Engineer: The target is large ribosomal subunit protein uL23 from Rickettsia akari: MSSYKYYDLIRKPIITEKTTNISEQNKYAFYVDKFAKKLTVKKAIEEIFKVKVKKVNILNVKGKKKTFKGITGTQINRKKAIVTLEKDHNIDFAGGIK

The starting antibody Fv is: VH: QVQLQESGPGLVKPSETLSLTCTVSGFSIEYQIWHWVRQAPGKGLEWLGVIRDPDDTHYNTPFTSRLTISVDTSKNQFSLKLSSVTAADTAVYYCARMDFLEKDHWGQGTLVTVSS VL: EIVLTQSPDFQSVTPKEKVTITCRASQSLLVFLHWYQQKPDQSPKLLIKHASTLESGIPSRFSGSGSGTDFTLTINSLEAEDAATYYCQQVNDEIRTFGQGTKLEIK

In silico complex, binder last:
């Protein structure tokens, strides 16, 4: 068992052609901490972006080893969260928040 | 309450390795995000790097070849080693817990002078 | 690397005036920008999270605004104790960066 808290849950938004397309369905993608859980991601997104979240889907992504920006990065395992907002809420990845 | 305390030699000779330890009290070091930041005298803040666990470290680009950040859970400590130092590495070094959602915690800072 | 450019580098200010400090990012951060205050011989102190969220215990005369690449820290009625250096920090990447700082001094 553990009594620790998850900190730094939302690492960065994922902005690609694919993730831009799903924003039309009110879905937004983020890299999240490897210990992130659905409820904590929901709370974090709601607090950061001042929106209401309908659901969160979390995916485990196996990282590939690459030499990037100097010596070896250790980004072996990552998590993605696909966040679906309630209607009338959105996040503008292009440059702002409503 | 959570407290962070930097410790290590205040004087380091050029070309040697600067070694600092941050002791964390009032809080378990496991599963947390630990940062090092420095500030040369009269200059701005410079972020050095972060460790989340032994497999999840990131270093600021100028330091990727010289900087190592590690954690020792048995001592509730995390550490910084900066190799091949020069006078340009003279700075106040801070350890910190910087969280995306929760409150920051910073050490007091410790001055390290690189001089013959 | 994400570069943050603050303006101005230095400002001499009169108590009770409104002070505005800007931070411009080299790429979009959404709202992933924090503001810090640092007084001489002290550790940095977090003021604003996520562009606009006031940290607990920080006086309400401080406010933050902006998103994307342009962010503003505002002190609505400056007090003498607000003389300090202010830094923006991007938290949109695994590598964090600070702006170069803005020093406020009391006239």
């Amino acid at each position: 068992m553990s009594s620790y808290k998850y900190y730094d849950l939302i690492r960065k938004p994922i902005i690609t052609e694919k993730t831009t397309n799903i924003s039309e369905q009110n879905k937004y993608a983020f890299y999240v901490d490897k210990f992130a859980k659905k409820l904590t991601v929901k709370k974090a997104i709601e607090e950061i972006f001042k929106v209401k979240v309908k659901k969160v889907n979390i995916l485990n992504v196996k990282g590939k080893k690459k030499t990037f920006k100097g010596i070896t990065g250790t980004q072996i395992n990552r998590k993605k969260a696909i966040v679906t907002l309630e209607k009338d809420h959105n996040i503008d990845f292009a440059g702002g928040i409503k | 309450q959570v407290q962070l305390q930097e410790s290590g030699p205040g004087l380091v000779k050029p070309s040697e390795t600067l070694s600092l330890t941050c002791t964390v009290s009032g809080f378990s070091i496991e599963y947390q995000i630990w940062h090092w930041v420095r500030q040369a005298p009269g200059k701005g803040l410079e972020w050095l790097g972060v460790i989340r666990d032994p497999d999840d470290t990131h270093y600021n680009t100028p330091f990727t070849s010289r900087l190592t950040i590690s954690v020792d859970t048995s001592k509730n400590q995390f550490s910084l080693k900066l190799s091949s130092v020069t006078a340009a590495d003279t700075a106040v070094y801070y350890c910190a817990r910087m969280d995306f959602l929760e409150k920051d915690h910073w050490g007091q800072g410790t001055l390290v002078t690189v001089s013959s | 690397e994400i570069v943050l450019t603050q303006s101005p580098d230095f400002q001499s200010v009169t108590p009770k005036e409104k002070v505005t400090i800007t931070c411009r990012a080299s790429q979009s951060l959404l709202v992933f920008l924090h503001w810090y205050q640092q007084k001489p011989d002290q550790s940095p102190k977090l003021l604003i999270k996520h562009a606009s969220t006031l940290e607990s215990g920080i006086p309400s005369r401080f406010s933050g605004s902006g998103s994307g690449t342009d962010f503003t820290l505002t002190i609505n009625s400056l007090e003498a104790e607000d003389a300090a250096t202010y830094y923006c920090q991007q938290v949109n990447d695994e590598i964090r960066t600070f702006g170069q700082g803005t020093k406020l001094e009391i006239k």

Analyst: All structures here, and each mutation's effect on binding, are computed rather than measured.

Engineer: With each chain numbered sequentially, H: for heavy, L: for light and no prefix for the target, what does H:F100L do?

Analyst: It is predicted to improve binding greatly, and this becomes the working design. In CDR-H3, phenylalanine rests against D8, I10 and I48. Leucine keeps both isoleucine contacts while its backbone hydrogen-bonds to D8, so a smaller side chain may let the loop settle better. Elsewhere, L:S52 gains a hydrogen bond to K50.

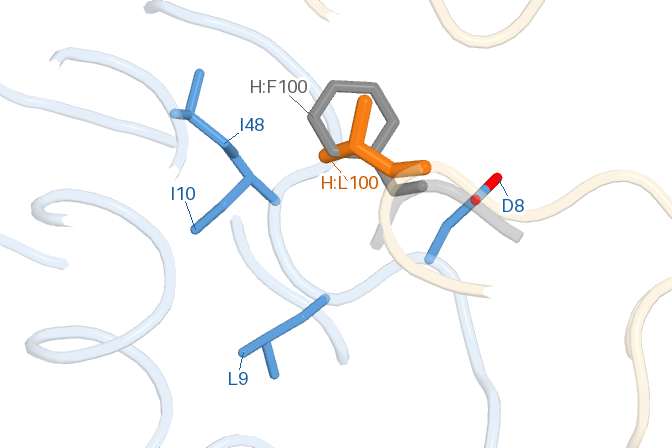
H:F100L beside D8, I10 and I48, with the old side chain gray, the new one orange and target residues blue. Each close-up shows one of several predicted models, with close polar atoms joined by dashes; the text goes by what most predictions agree on, which may be fewer bonds.

Engineer: What about H:Y31N in CDR-H1?

Analyst: Predicted binding is about the same, so tyrosine stays. Its ring lies against Y4, whereas asparagine only grazes Y4, K5 and Y7. That ring contact seems dispensable.

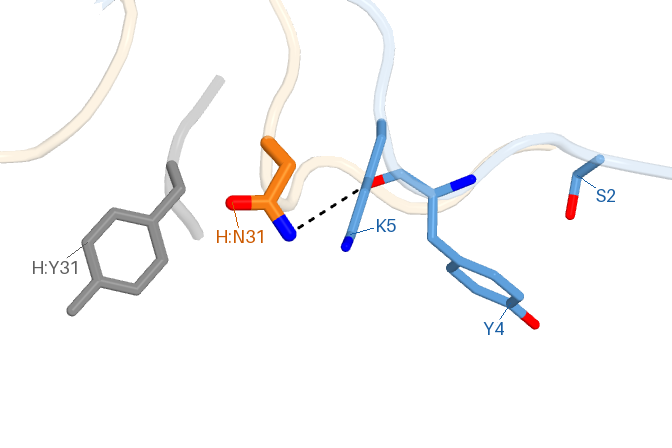
H:Y31N near S2, Y4 and K5.

Engineer: And H:F27L with H:D55G?

Analyst: The pair is expected to reduce affinity and is dropped. Neither residue at H:27 steadily touches the target, and H:55 only skims it. Neighboring H:D56 loses contact with I76, but the contacts explain little here.

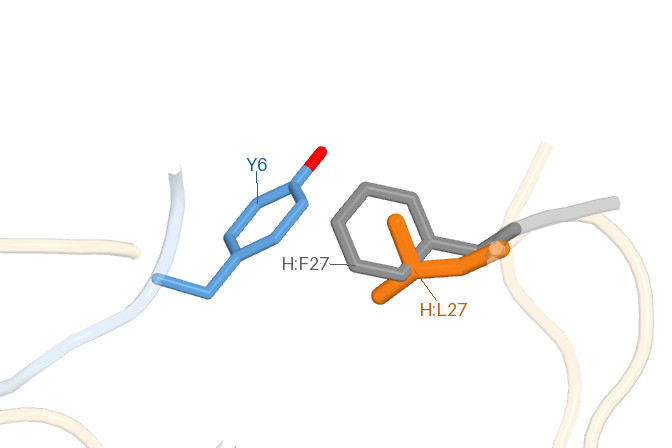
H:F27L shown with Y6.

Engineer: The next step combines H:E30D, H:D56W and H:D99I.

Analyst: Together they are predicted to impair binding severely, so none is kept. Tryptophan at H:56 still touches R11 but cannot form aspartate's salt bridge. Isoleucine at H:99 gives up a hydrogen bond to the D8 backbone, while H:30 has no stable contact either way. Salt bridges from H:R52 to D8 and H:D53 to K34 also vanish. Lost charge pairing is a plausible cause, though no single mutation can be blamed.

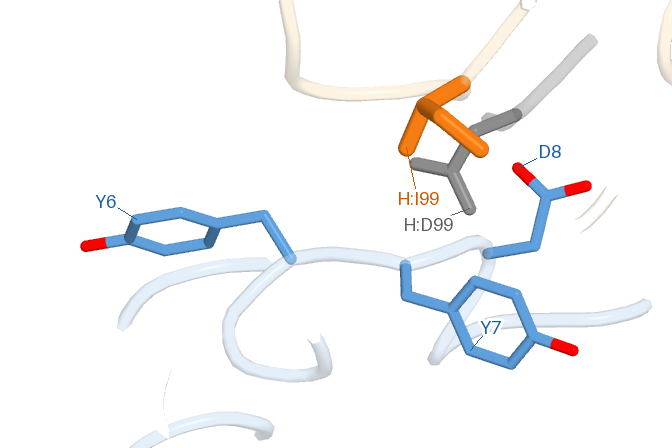
H:D99I near Y6, Y7 and D8.

Engineer: How does H:D99G fare alone?

Analyst: It is expected to reduce affinity and is set aside. Glycine loses aspartate's contact with Y7 and its hydrogen bond to the D8 backbone. Having no side chain, it may also leave CDR-H3 too flexible.

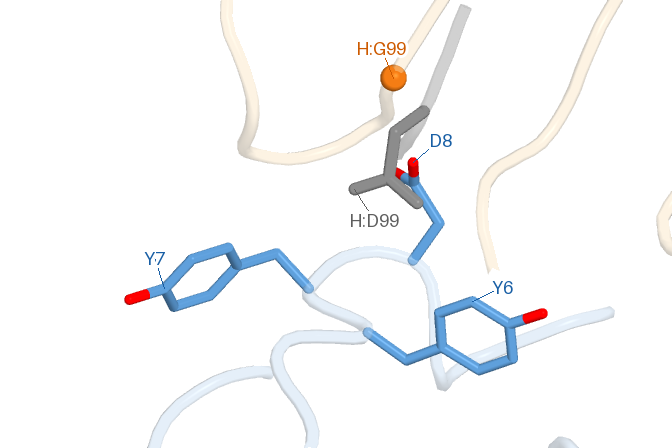
H:D99G near Y6, Y7 and D8.

Engineer: What happens with H:R97S plus L:S52T?

Analyst: This step is predicted to impair binding, so the working design stands. H:97 has no steady target contact before or after, and threonine at L:52 loses serine's hydrogen bond to K50. The binder also shifts, and H:D99 and H:L100 lose their hydrogen bonds with D8. Either mutation could be responsible.

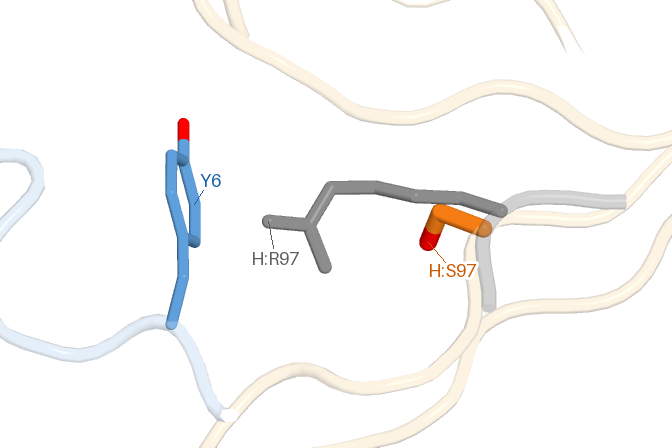
H:R97S shown with Y6.

Engineer: And L:N92T in CDR-L3?

Analyst: Affinity is expected to hold roughly level, and asparagine stays. Threonine leaves P13 and merely brushes R11 and K12. New contacts elsewhere, including H:Y31 with Y7 and F35, may compensate.

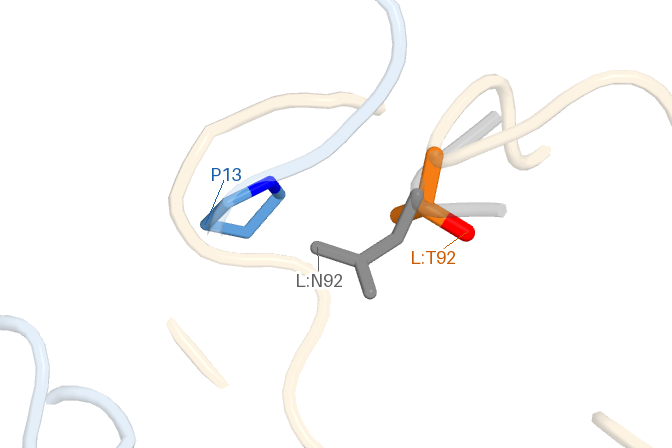
L:N92T beside P13.

Engineer: What about H:I33P together with H:D99T?

Analyst: They are predicted to improve binding, and both join the working design. Proline keeps isoleucine's contact with D8 but not Y7. Threonine only grazes D8, giving up the Y7 contact and the hydrogen bond, yet it removes a negative charge next to that aspartate. Less repulsion or a stiffer CDR-H1 might help. Glycine removed the same charge, though, so neutrality alone seems insufficient.

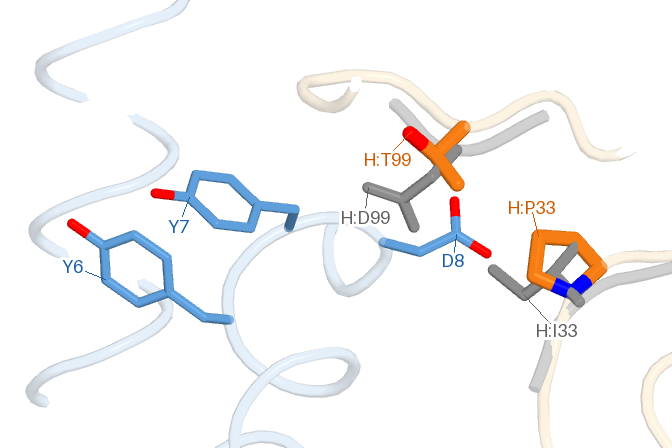
H:I33P and H:D99T near Y6, Y7 and D8.

Engineer: In CDR-L1, what do L:L30S and L:V31I do?

Analyst: They are expected to reduce affinity sharply and are discarded. Leucine at L:30 nestles among P13, I15, F49 and F93, whereas serine reaches only F93. Isoleucine at L:31 keeps F49 and adds I48. Uncovering that hydrophobic patch is the likelier cause, but the mutations are not separated, and L:E94 also loses its salt bridge to R11.

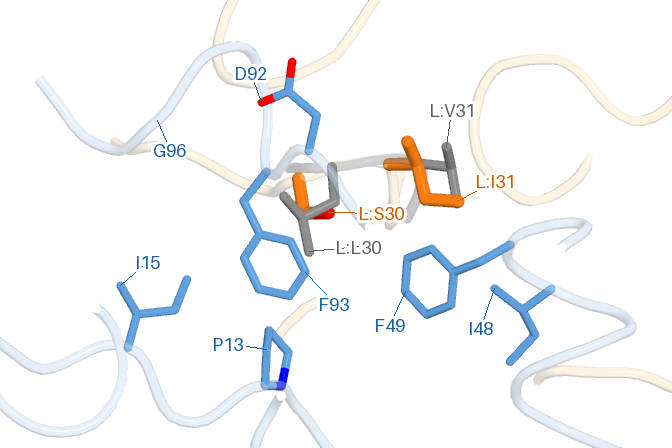
L:L30S and L:V31I with P13, I15, I48, F49 and F93.

Engineer: And H:D53Q with H:L101W?

Analyst: This pair is predicted to impair binding heavily, so neither stays. Glutamine trades the K34 salt bridge for contact with F35, although H:D55 picks up K34. Leucine at H:101 sits against A44, E47 and I48; tryptophan instead meets I10, I48 and F49. The binder moves, and L:L30 loses P13 and F49, suggesting that the bulky ring crowds its neighbors.

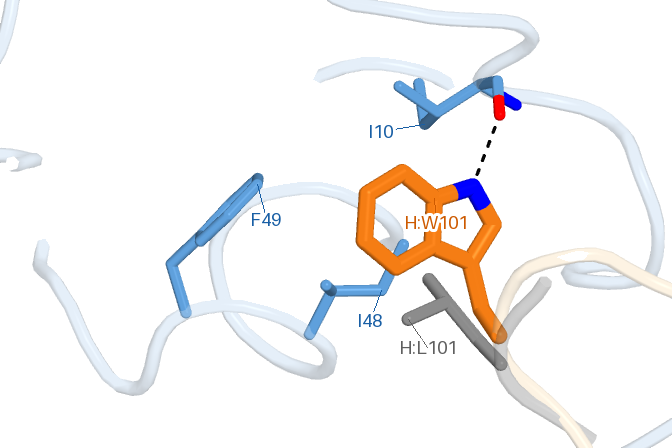
H:L101W near I10, I48 and F49, with the old binder laid onto the new pose.

Engineer: What does H:D56R do in CDR-H2?

Analyst: It is expected to reduce affinity greatly, and aspartate is retained. The salt bridge with R11 gives way to two positive charges side by side. Arginine pairs with D33 instead, which apparently cannot make up the loss.

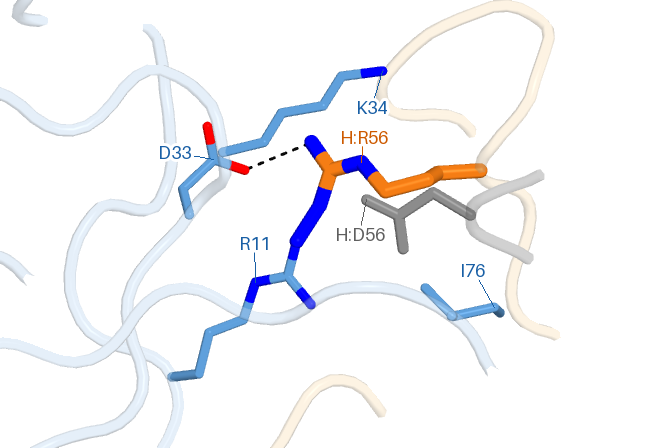
H:D56R among R11, D33, K34 and I76.

Engineer: And L:E94G?

Analyst: Binding is predicted to change little, so glutamate remains. Glycine also forfeits a salt bridge with R11, but L:D93 gains a backbone hydrogen bond to that residue. This bridge seems easier to replace than the one from H:D56.

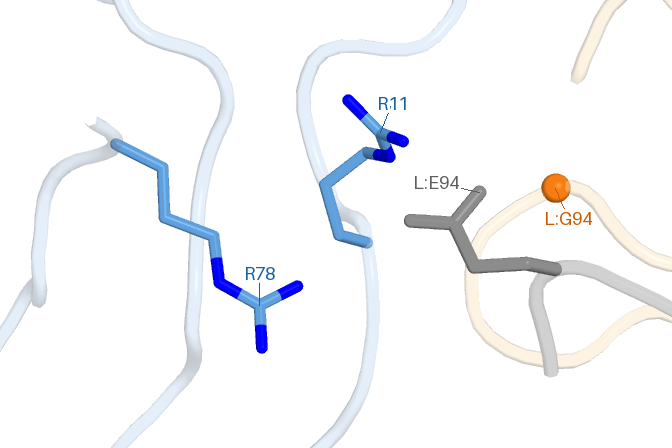
L:E94G near R11 and R78.

Engineer: How about H:Q32L?

Analyst: It is predicted to impair binding and is not kept. Glutamine lies against Y4, while leucine only skims Y7, and H:Y31 loses F35. CDR-H1 probably sits less snugly.

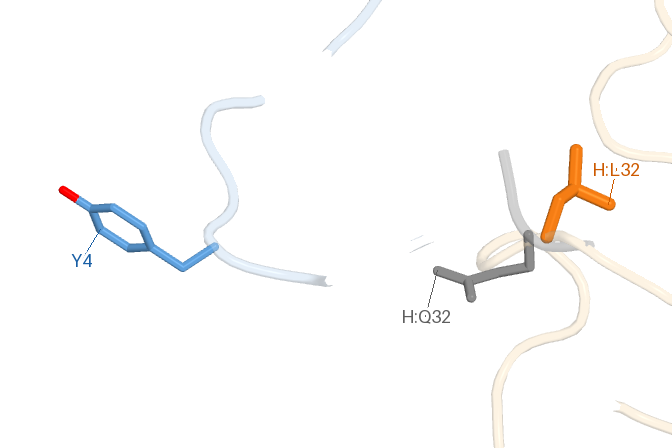
H:Q32L beside Y4.

Engineer: The next step combines H:Q32Y, H:L100H and L:S28W.

Analyst: The trio is expected to enhance affinity and enters the working design. Tyrosine at H:32 rests on Y7 in place of Y4. Histidine exchanges leucine's packing against I10 and I48 for hydrogen bonds, one from its own backbone to D8 and one to the I10 backbone. Where serine hardly reaches G95, tryptophan covers D92, G95 and G96 and hydrogen-bonds to the D92 backbone. Glycines leave room for a broad ring, but the credit cannot be divided among the three.

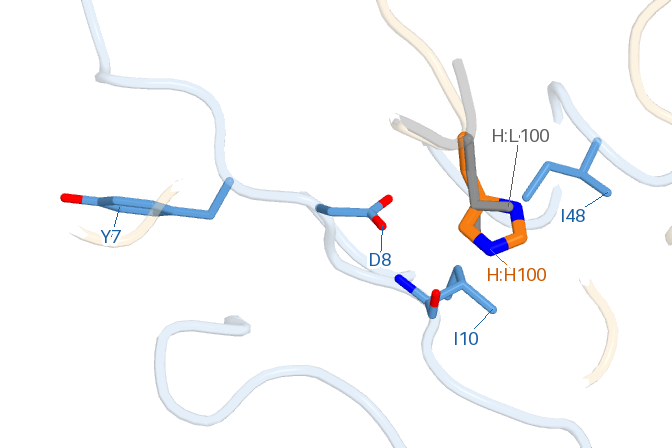
H:L100H with Y7, D8, I10 and I48.

Engineer: And H:Y32N?

Analyst: Expected affinity is essentially unchanged, so tyrosine stays. Asparagine only brushes Y6, Y7 and D8, while H:R97 and H:E102 gain hydrogen bonds to the Y6 backbone, perhaps offsetting the lost ring contact.

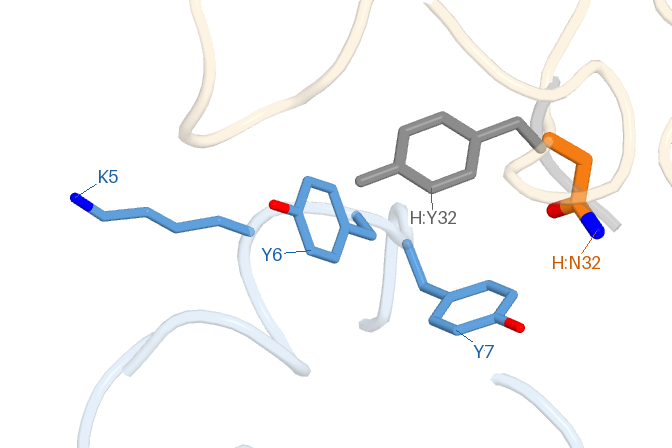
H:Y32N near K5, Y6 and Y7.

Engineer: Which design ranks highest overall?

Analyst: The one carrying H:Q32Y, H:I33P, H:D99T, H:F100H and L:S28W, which together are predicted to improve binding greatly over the start: VH: QVQLQESGPGLVKPSETLSLTCTVSGFSIEYYPWHWVRQAPGKGLEWLGVIRDPDDTHYNTPFTSRLTISVDTSKNQFSLKLSSVTAADTAVYYCARMTHLEKDHWGQGTLVTVSS VL: EIVLTQSPDFQSVTPKEKVTITCRASQWLLVFLHWYQQKPDQSPKLLIKHASTLESGIPSRFSGSGSGTDFTLTINSLEAEDAATYYCQQVNDEIRTFGQGTKLEIK

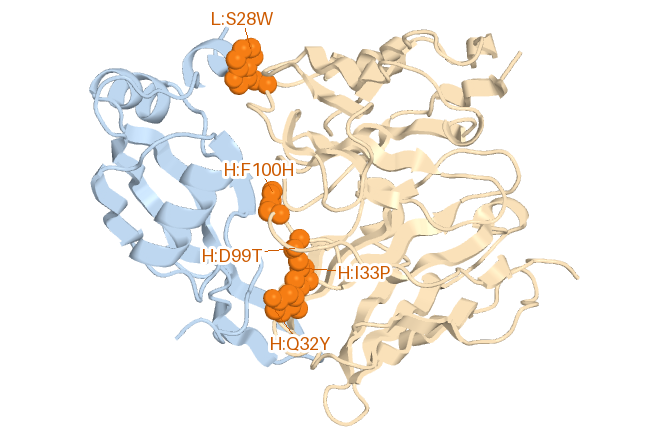
The final complex, with the target pale blue, the binder pale orange and side chains that differ from the start as orange spheres.

Engineer: So what does this target want from a binder?

Analyst: The predictions favor hydrophobic cover bordered by matched charges. L:L30 and L:F32 cover the patch around P13 and F49, and H:L101 lies against A44 and I48. An acidic residue at H:56 facing R11 is the clearest charge preference, accompanied by H:R52 with D8 and H:D53 with K34.

At H:100, leucine is favored over phenylalanine, and histidine does well in combination with H:Y32 and L:W28. Proline at H:33 and threonine at H:99 are favored as a pair. H:31, L:92 and L:94 each tolerate the substitution tried, and H:32 accepts tyrosine or asparagine.

The predictions argue against arginine at H:56, glycine at H:99 and leucine at H:32. On the evidence of combined mutations only, they also disfavor a small polar residue at L:30 and tryptophan at H:56 or H:101.